Designing a nanobody against a Nibrella LytTR family protein

The target is a LytTR family DNA-binding domain-containing protein from Nibrella.

Target sequence: MKIDATIIQIDHLTKILIAHIVMIEGDGNYSHLVTNTNHRHTSSTTLQKFALALPSFIRCHKHTIINPAYIVQINHPKKGLPGSLTLTLSTGALVEVSRRRAGETIQAVADTILYGQFLSDYPLVLLR

Starting nanobody, numbered sequentially rather than by an antibody scheme: QVQLVESGGGLVQAGGSLRLSCAVSGRTDDINMMGWFRQAPGKEREFVAGIILELDFTYVADSAKGRFTISRDNAKNSVYLQMDSLKPEDTALYYCAALESNNILYLLSPELYEYWGQGTQVTVSS

Modelled complex:
Amino acid sequence: MKIDATIIQIDHLTKILIAHIVMIEGDGNYSHLVTNTNHRHTSSTTLQKFALALPSFIRCHKHTIINPAYIVQINHPKKGLPGSLTLTLSTGALVEVSRRRAGETIQAVADTILYGQFLSDYPLVLLR
Amino acid sequence: QVQLVESGGGLVQAGGSLRLSCAVSGRTDDINMMGWFRQAPGKEREFVAGIILELDFTYVADSAKGRFTISRDNAKNSVYLQMDSLKPEDTALYYCAALESNNILYLLSPELYEYWGQGTQVTVSS
């Protein structure tokens, strides 16, 4: 795996723009990069190595890191009902946030919005 | 309908403390988030601190971080802003606000809050 400010190369044939990566899902020793065109690219690099290489991505679940530029909603369960925090992505995908990671996920998104890296409801604007 | 009434404002010397209270009444079961906002003369209303009630998660703006604490008391249907180490630049009209949406991205945005109190004046003299 090779990475610079804009591109990640996951094998000798595959280069992906970081801005086009929506999320990365872990599956044992493999990782699956999902792009904004819904293409899925498999890498032998572990999710932990991707998390270290992409520090702006948020690890919301033990099996998932998310590009915060694609988050359009963070929904908590309705008052008095059980459930987990969920993310709605601009692609329409729904992603569960583990209870262990809920606080840090909210903090990371709130810090991003508050300090001007994302306007409140338009994370895709910052990818341009 | 939800009603919010702030209290606890006043005049205080720099370095002092105040505790603002926001009493919440009416249909409170639908409220998911609450915030404190402030507006100084000639400036736009700005976020100070917020709380997501079901998660008991609090967030404080950088200008107030380490000095202000938001908390709540479910038994009294009240939300508090403890303000310590006050500075003259904290002088403003402070508003309590409430929001029914469960979209946490709305926490920081005054435009998205549905219910507002009348405000309570905080004046910090040098």

Every structure and effect described here is a computer prediction, not a measurement.

1. The starting nanobody is the parent, and the swaps are glutamate 54 to histidine in CDR2 and asparagine 103 to tryptophan in CDR3. The parent has no reliable placement on the target, so its contacts are unknown. With these installed, the nanobody is predicted to be an inferior binder. It has no reliable placement either, leaving the drop unexplained.

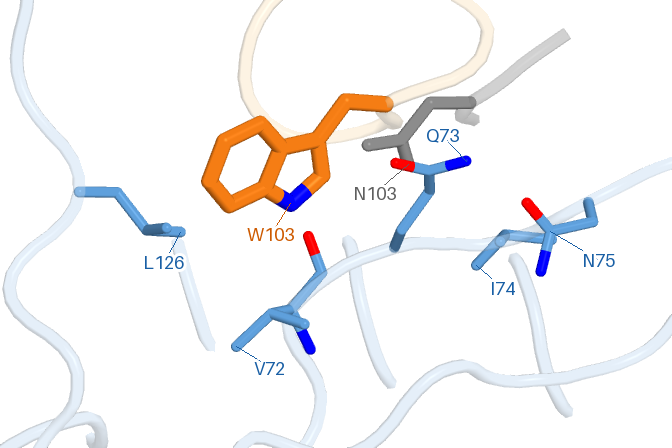
Asparagine 103 to tryptophan, with the old side chain gray, the new one orange, and target residues including Val72, Gln73 and Ile74 blue. Only one of the repeated predictions is pictured each time, with dashes for its possible hydrogen bonds; the description keeps to bonds found in a majority of the models.

2. This design takes asparagine 102 to glycine and serine 109 to proline, both in CDR3. With these in place, predicted binding falls. Glycine loosens a backbone and proline restricts it, so loop shape may be involved, but no dependable complex supports that.

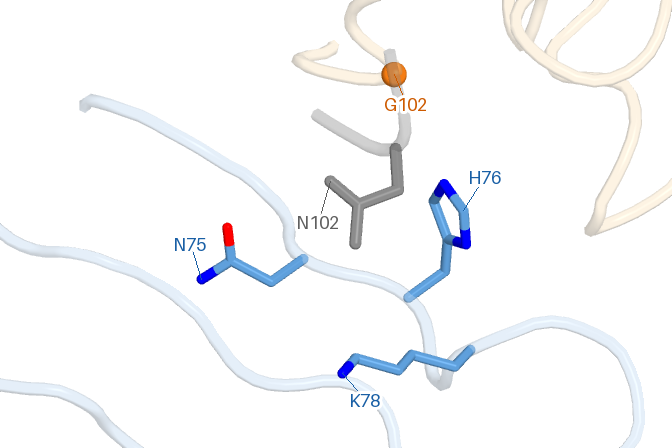
Asparagine 102 to glycine, with target Asn75, His76 and Lys78.

3. Three CDR3 neighbours change: asparagine 102 to threonine, asparagine 103 to glycine and isoleucine 104 to valine. The computed binding outlook is negative. The loop loses two amides and some bulk, with no trustworthy contacts to interpret.

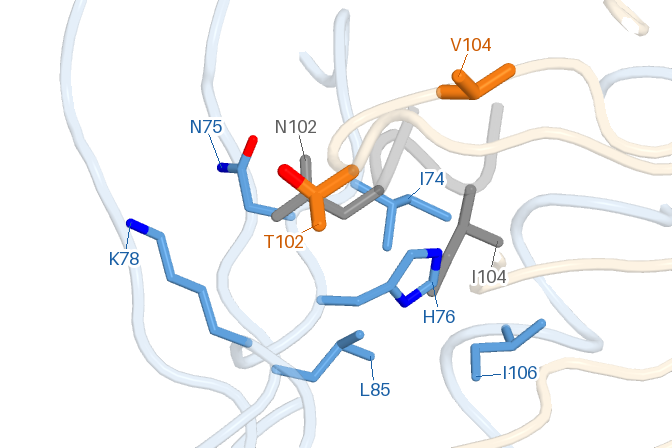
Isoleucine 104 to valine and asparagine 102 to threonine, with target Ile74, His76 and Ile106.

4. The swaps are isoleucine 31 to leucine in CDR1, plus leucine 55 to asparagine and phenylalanine 57 to tyrosine in CDR2. The variant is modelled as a compromised binder. A more polar CDR2 could be responsible, though the docking remains uncertain.

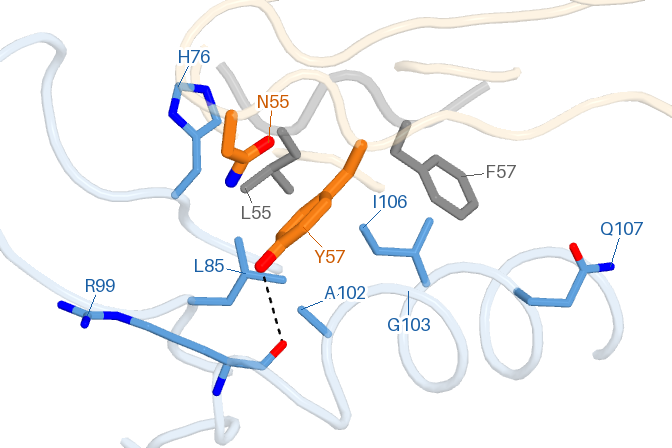
Phenylalanine 57 to tyrosine and leucine 55 to asparagine, with target His76, Leu85 and Ile106.

5. Each loop gets a swap: aspartate 29 to glycine in CDR1, tyrosine 59 to serine in CDR2 and leucine 108 to isoleucine in CDR3. The expected result is a poorer binder. No clear binding mode emerges to say why.

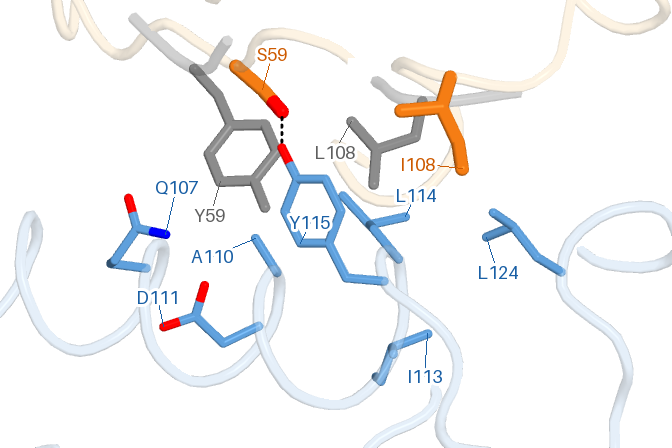
Tyrosine 59 to serine and leucine 108 to isoleucine, with target Ala110, Asp111 and Leu114.

6. This design takes isoleucine 31 to valine, tyrosine 59 to glutamine and, in CDR3, leucine 105 to phenylalanine. Predicted binding drops. The placement is still unresolved, and the starting sequence remains the parent.

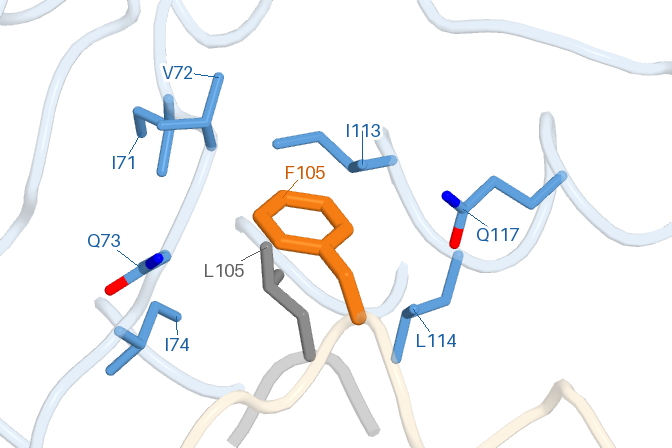
Leucine 105 to phenylalanine, with target Val72, Ile74 and Ile113.

7. The swaps are asparagine 32 to phenylalanine in CDR1 and leucine 108 to phenylalanine in CDR3. The computed outlook is positive, and this becomes the parent. The nanobody now docks convincingly, with its Phe32 against target His76 and its Phe108 against Ala110 and Leu114 on a target helix. The rings plausibly anchor two separate patches, though their contributions cannot be separated.

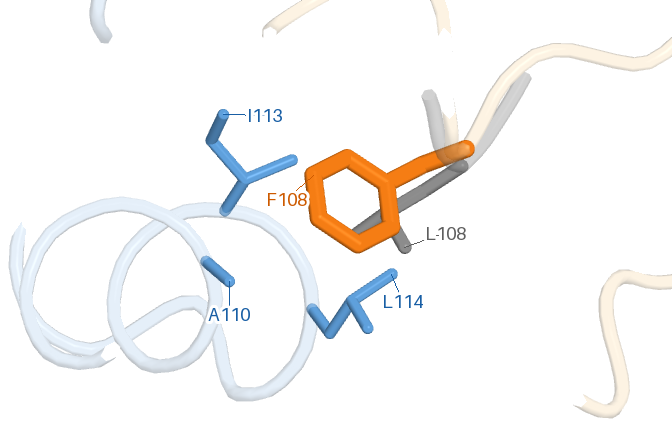
Leucine 108 to phenylalanine, with target Ala110, Ile113 and Leu114.

8. In CDR3, this design takes isoleucine 104 to valine, tyrosine 106 to aspartate and serine 109 to arginine. Ile104 touches target Ile74, Leu85 and Ile106 and shares a backbone hydrogen bond with Ile74. Tyr106 rests on target Leu127, and Ser109 has no lasting partner. The variant is modelled as a greatly improved binder and becomes the parent. Val104 keeps those interactions except with Leu85, Asp106 has no stable contact, and Arg109 grazes target Leu127. Binder Leu105 trades target Val72 for Ile113. The loop may settle better against the helix, but these modest changes hardly explain so large a gain.

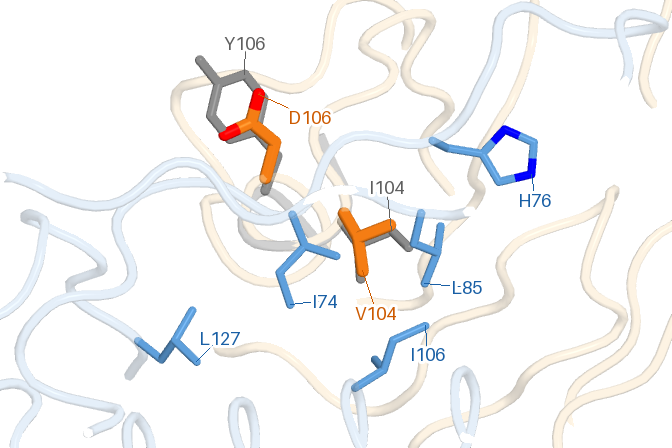
Isoleucine 104 to valine and tyrosine 106 to aspartate, with target Ile74, Ile106 and Leu127.

9. The swaps are tyrosine 59 to leucine, phenylalanine 108 to methionine and arginine 109 to methionine. Tyr59 lies along target Gln107, Ala110, Asp111 and Leu114, hydrogen bonding to Asp111. Phe108 covers target Ala110 and Leu114, while Arg109 grazes target Leu127. With these installed, a weaker binder is predicted. Met108 adds target Ile113 and Met109 finds target Leu124, but Leu59 keeps only Ala110. Losing the tyrosine's ring and hydroxyl probably outweighs the additions.

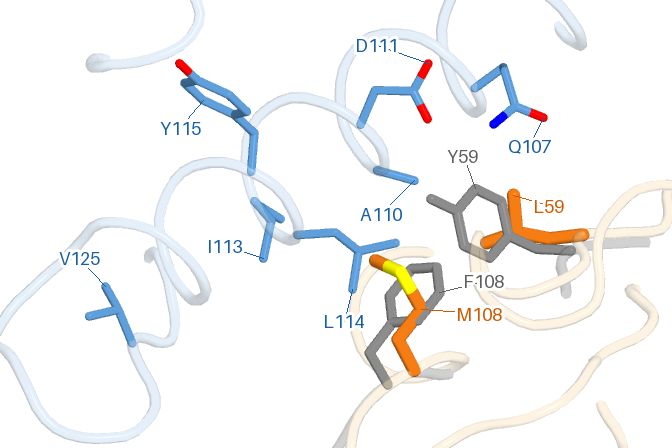
Tyrosine 59 to leucine and phenylalanine 108 to methionine, with target Ala110, Asp111 and Leu114.

10. The same helix-facing rings change: tyrosine 59 to threonine and phenylalanine 108 to leucine. Predicted binding falls sharply. Leu108 still meets target Ala110, Ile113 and Leu114, whereas Thr59 only brushes target Gln107 and Leu114. Threonine has a hydroxyl but seems too short to bring it to target Asp111.

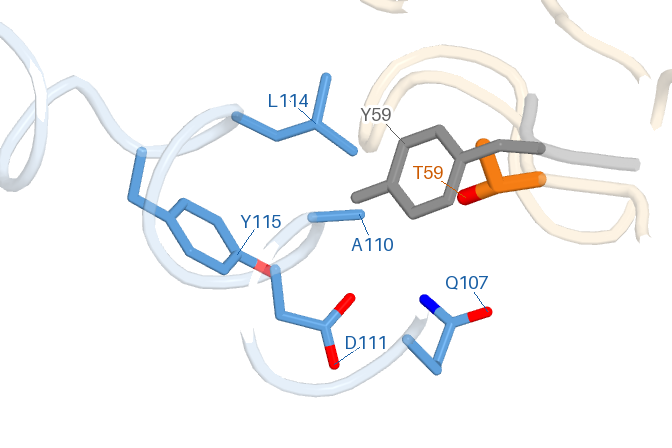
Tyrosine 59 to threonine, with target Gln107, Asp111 and Leu114.

11. This design takes leucine 55 to tyrosine, valine 104 to isoleucine and arginine 109 to glycine. Leu55 leans on target His76, Val104 on target Ile74 and Ile106, and Arg109 lightly on target Leu127. The computed outlook is strongly negative. Tyr55 and Ile104 both reach target His76 and Leu85, but binder Glu54 loses its contact with His76, and binder Asn102 loses a hydrogen bond to that residue's backbone. The added bulk may crowd out these neighbours.

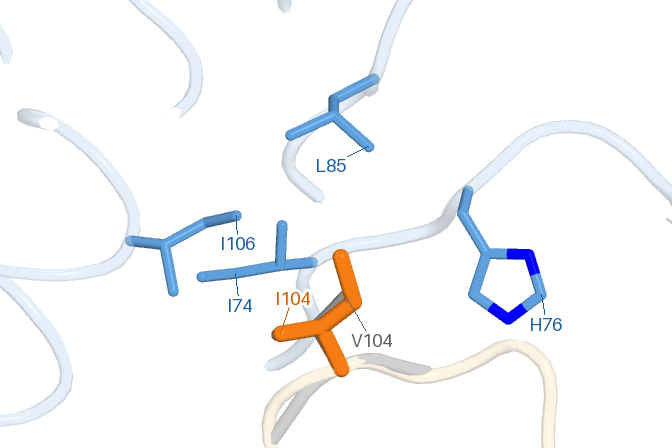
Valine 104 to isoleucine, with target Ile74, His76, Leu85 and Ile106.

12. The swaps are isoleucine 52 to leucine in CDR2, plus leucine 105 to arginine and glutamate 114 to aspartate in CDR3. Ile52 skims target Ile106, Leu105 touches target Gln73, Ile74 and Ile113, and Glu114 has no regular partner. The variant is modelled as an improved binder and becomes the parent. Arg105 keeps Ile113 and hydrogen bonds to the backbone of target Ala69 and Ile71, probably helped by having both a hydrocarbon stem and a tip rich in donors. Leu52 makes only glancing contacts and Asp114 none that persist. The nanobody also shifts: its Phe32 gains target Ile74, its Asn102 exchanges hydrogen bonds to target His76 for ones to Gln73 and Ile74, and its Val104 pairs backbones with target Val72. Binder Asp29 loses a hydrogen bond to target Lys79.

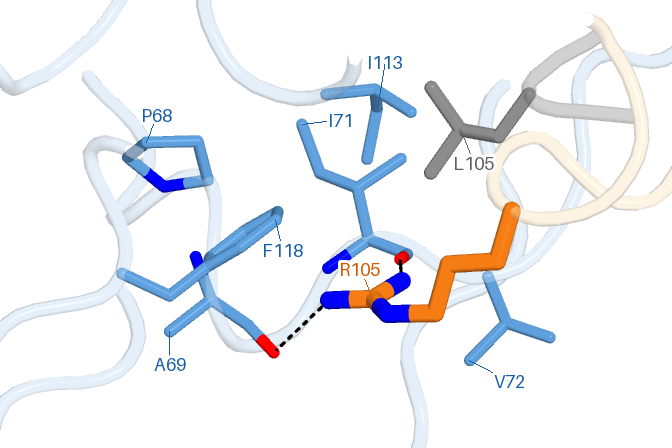
Leucine 105 to arginine, with the old binder overlaid on the new pose beside target Ala69, Ile71 and Ile113.

13. This design takes phenylalanine 32 to isoleucine, asparagine 103 to phenylalanine and valine 104 to isoleucine. Phe32 sits on target Ile74 and His76, and Asn103 brushes target Val72 and Gln73. Val104 nestles between target residues 71 to 74 and the target helix at Val109 and Ile113. A far inferior binder is predicted. The nanobody moves, Ile32 and Phe103 hold no stable contacts, and Ile104 loses the backbone bond to Val72. Binder Arg105 loses its hydrogen bonds, and binder Leu55 leaves target Leu85. The missing ring, the bulkier CDR3 or both may unseat the loops.

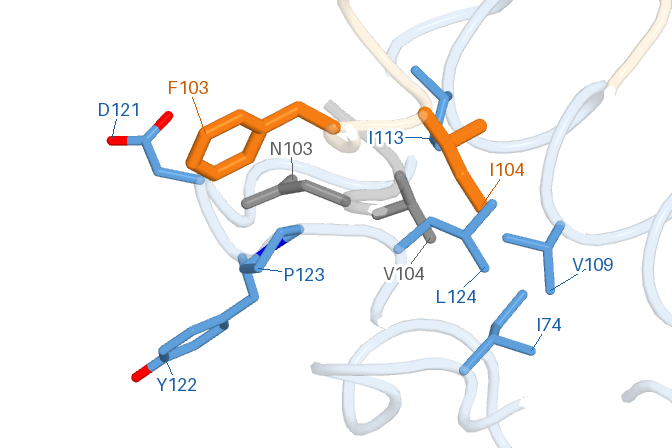
Valine 104 to isoleucine and asparagine 103 to phenylalanine, with target Ile74, Val109 and Ile113.

14. The swaps are phenylalanine 57 to alanine, tyrosine 59 to asparagine and phenylalanine 108 to glutamine. These rings line the target helix, respectively at Gly103 and Ile106, around Asp111, and at Ala110, Ile113 and Leu114. Predicted binding plunges. No reliable placement survives, probably because small or polar side chains cannot cover this largely nonpolar face.

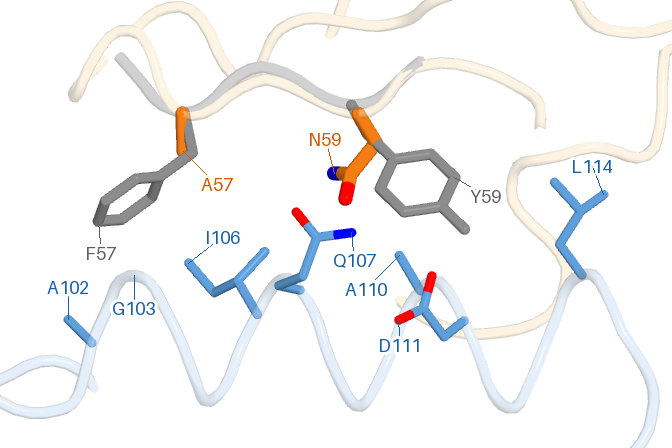
Tyrosine 59 to asparagine and phenylalanine 57 to alanine, overlaid on the parent's pose with target Gly103, Ile106 and Asp111.

15. This design takes phenylalanine 57 to tryptophan, opposite target Gly103 and Ile106, and tyrosine 59 to asparagine, opposite target Asp111. The computed outlook is strongly negative. Trp57 adds target Gln107, but Asn59 retains only a faint touch on that residue. The nanobody shifts, and its Arg105 loses the bond to target Ala69. A larger ring at 57 apparently cannot make up for the tyrosine.

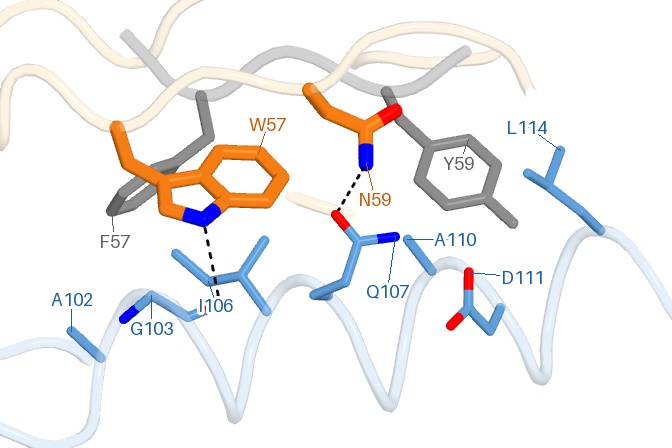
Phenylalanine 57 to tryptophan and tyrosine 59 to asparagine, with target Ile106, Gln107 and Asp111.

16. The swaps are tyrosine 59 to histidine, asparagine 103 to aspartate and valine 104 to isoleucine. Tyr59 bonds to target Asp111, while Asn103 skims the target strand around Val72 and Val104 pairs with it. The variant is modelled as a severely compromised binder. It has no dependable docking, so histidine's shorter reach, the new charge and crowding at 104 are only possible causes.

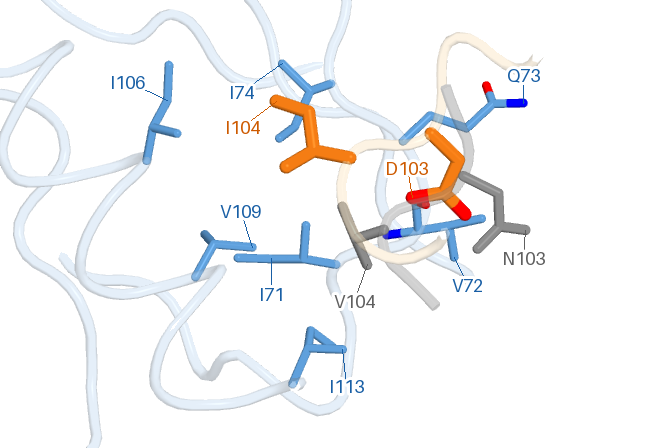
Valine 104 to isoleucine and asparagine 103 to aspartate, overlaid on the parent's pose with target Val72, Gln73 and Ile74.

Design 12 is the best overall and is predicted to bind far better than the start. It carries Phe32 and Phe108 from design 7, Val104, Asp106 and Arg109 from design 8, and its own Leu52, Arg105 and Asp114.

Final sequence: QVQLVESGGGLVQAGGSLRLSCAVSGRTDDIFMMGWFRQAPGKEREFVAGILLELDFTYVADSAKGRFTISRDNAKNSVYLQMDSLKPEDTALYYCAALESNNVRDLFRPELYDYWGQGTQVTVSS

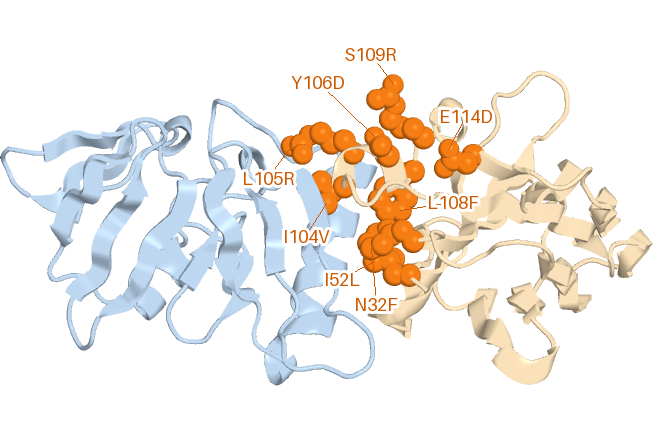
The final complex, with the target pale blue, the binder pale orange and side chains that differ from the start as orange spheres.

The predictions favor a binder that holds both a helix and a strand of this target, although no swap is tested alone and each residue's importance is inferred. Along the target helix from Gly103 to Tyr115, they favor aromatic side chains: binder Phe57 and Phe108 for nonpolar cover, and Tyr59, which also hydrogen bonds to target Asp111. Binder framework residue Asp62 adds a contact with target Tyr115.

Along the strand, they favor hydrogen bonds from binder Asn102 to target residues 73 to 75, a compact Val104 paired with target Val72, and a long donor such as Arg105 reaching the nearby target backbone. Binder Phe32, Glu54 and Leu55 surround target His76.

The changes to avoid are replacing binder Tyr59, removing the rings at 32, 57 or 108, and restoring isoleucine at 104, since every design containing one is predicted to bind worse than its parent. Extra contacts from a bulkier side chain are a poor guide when they come at the cost of existing hydrogen bonds.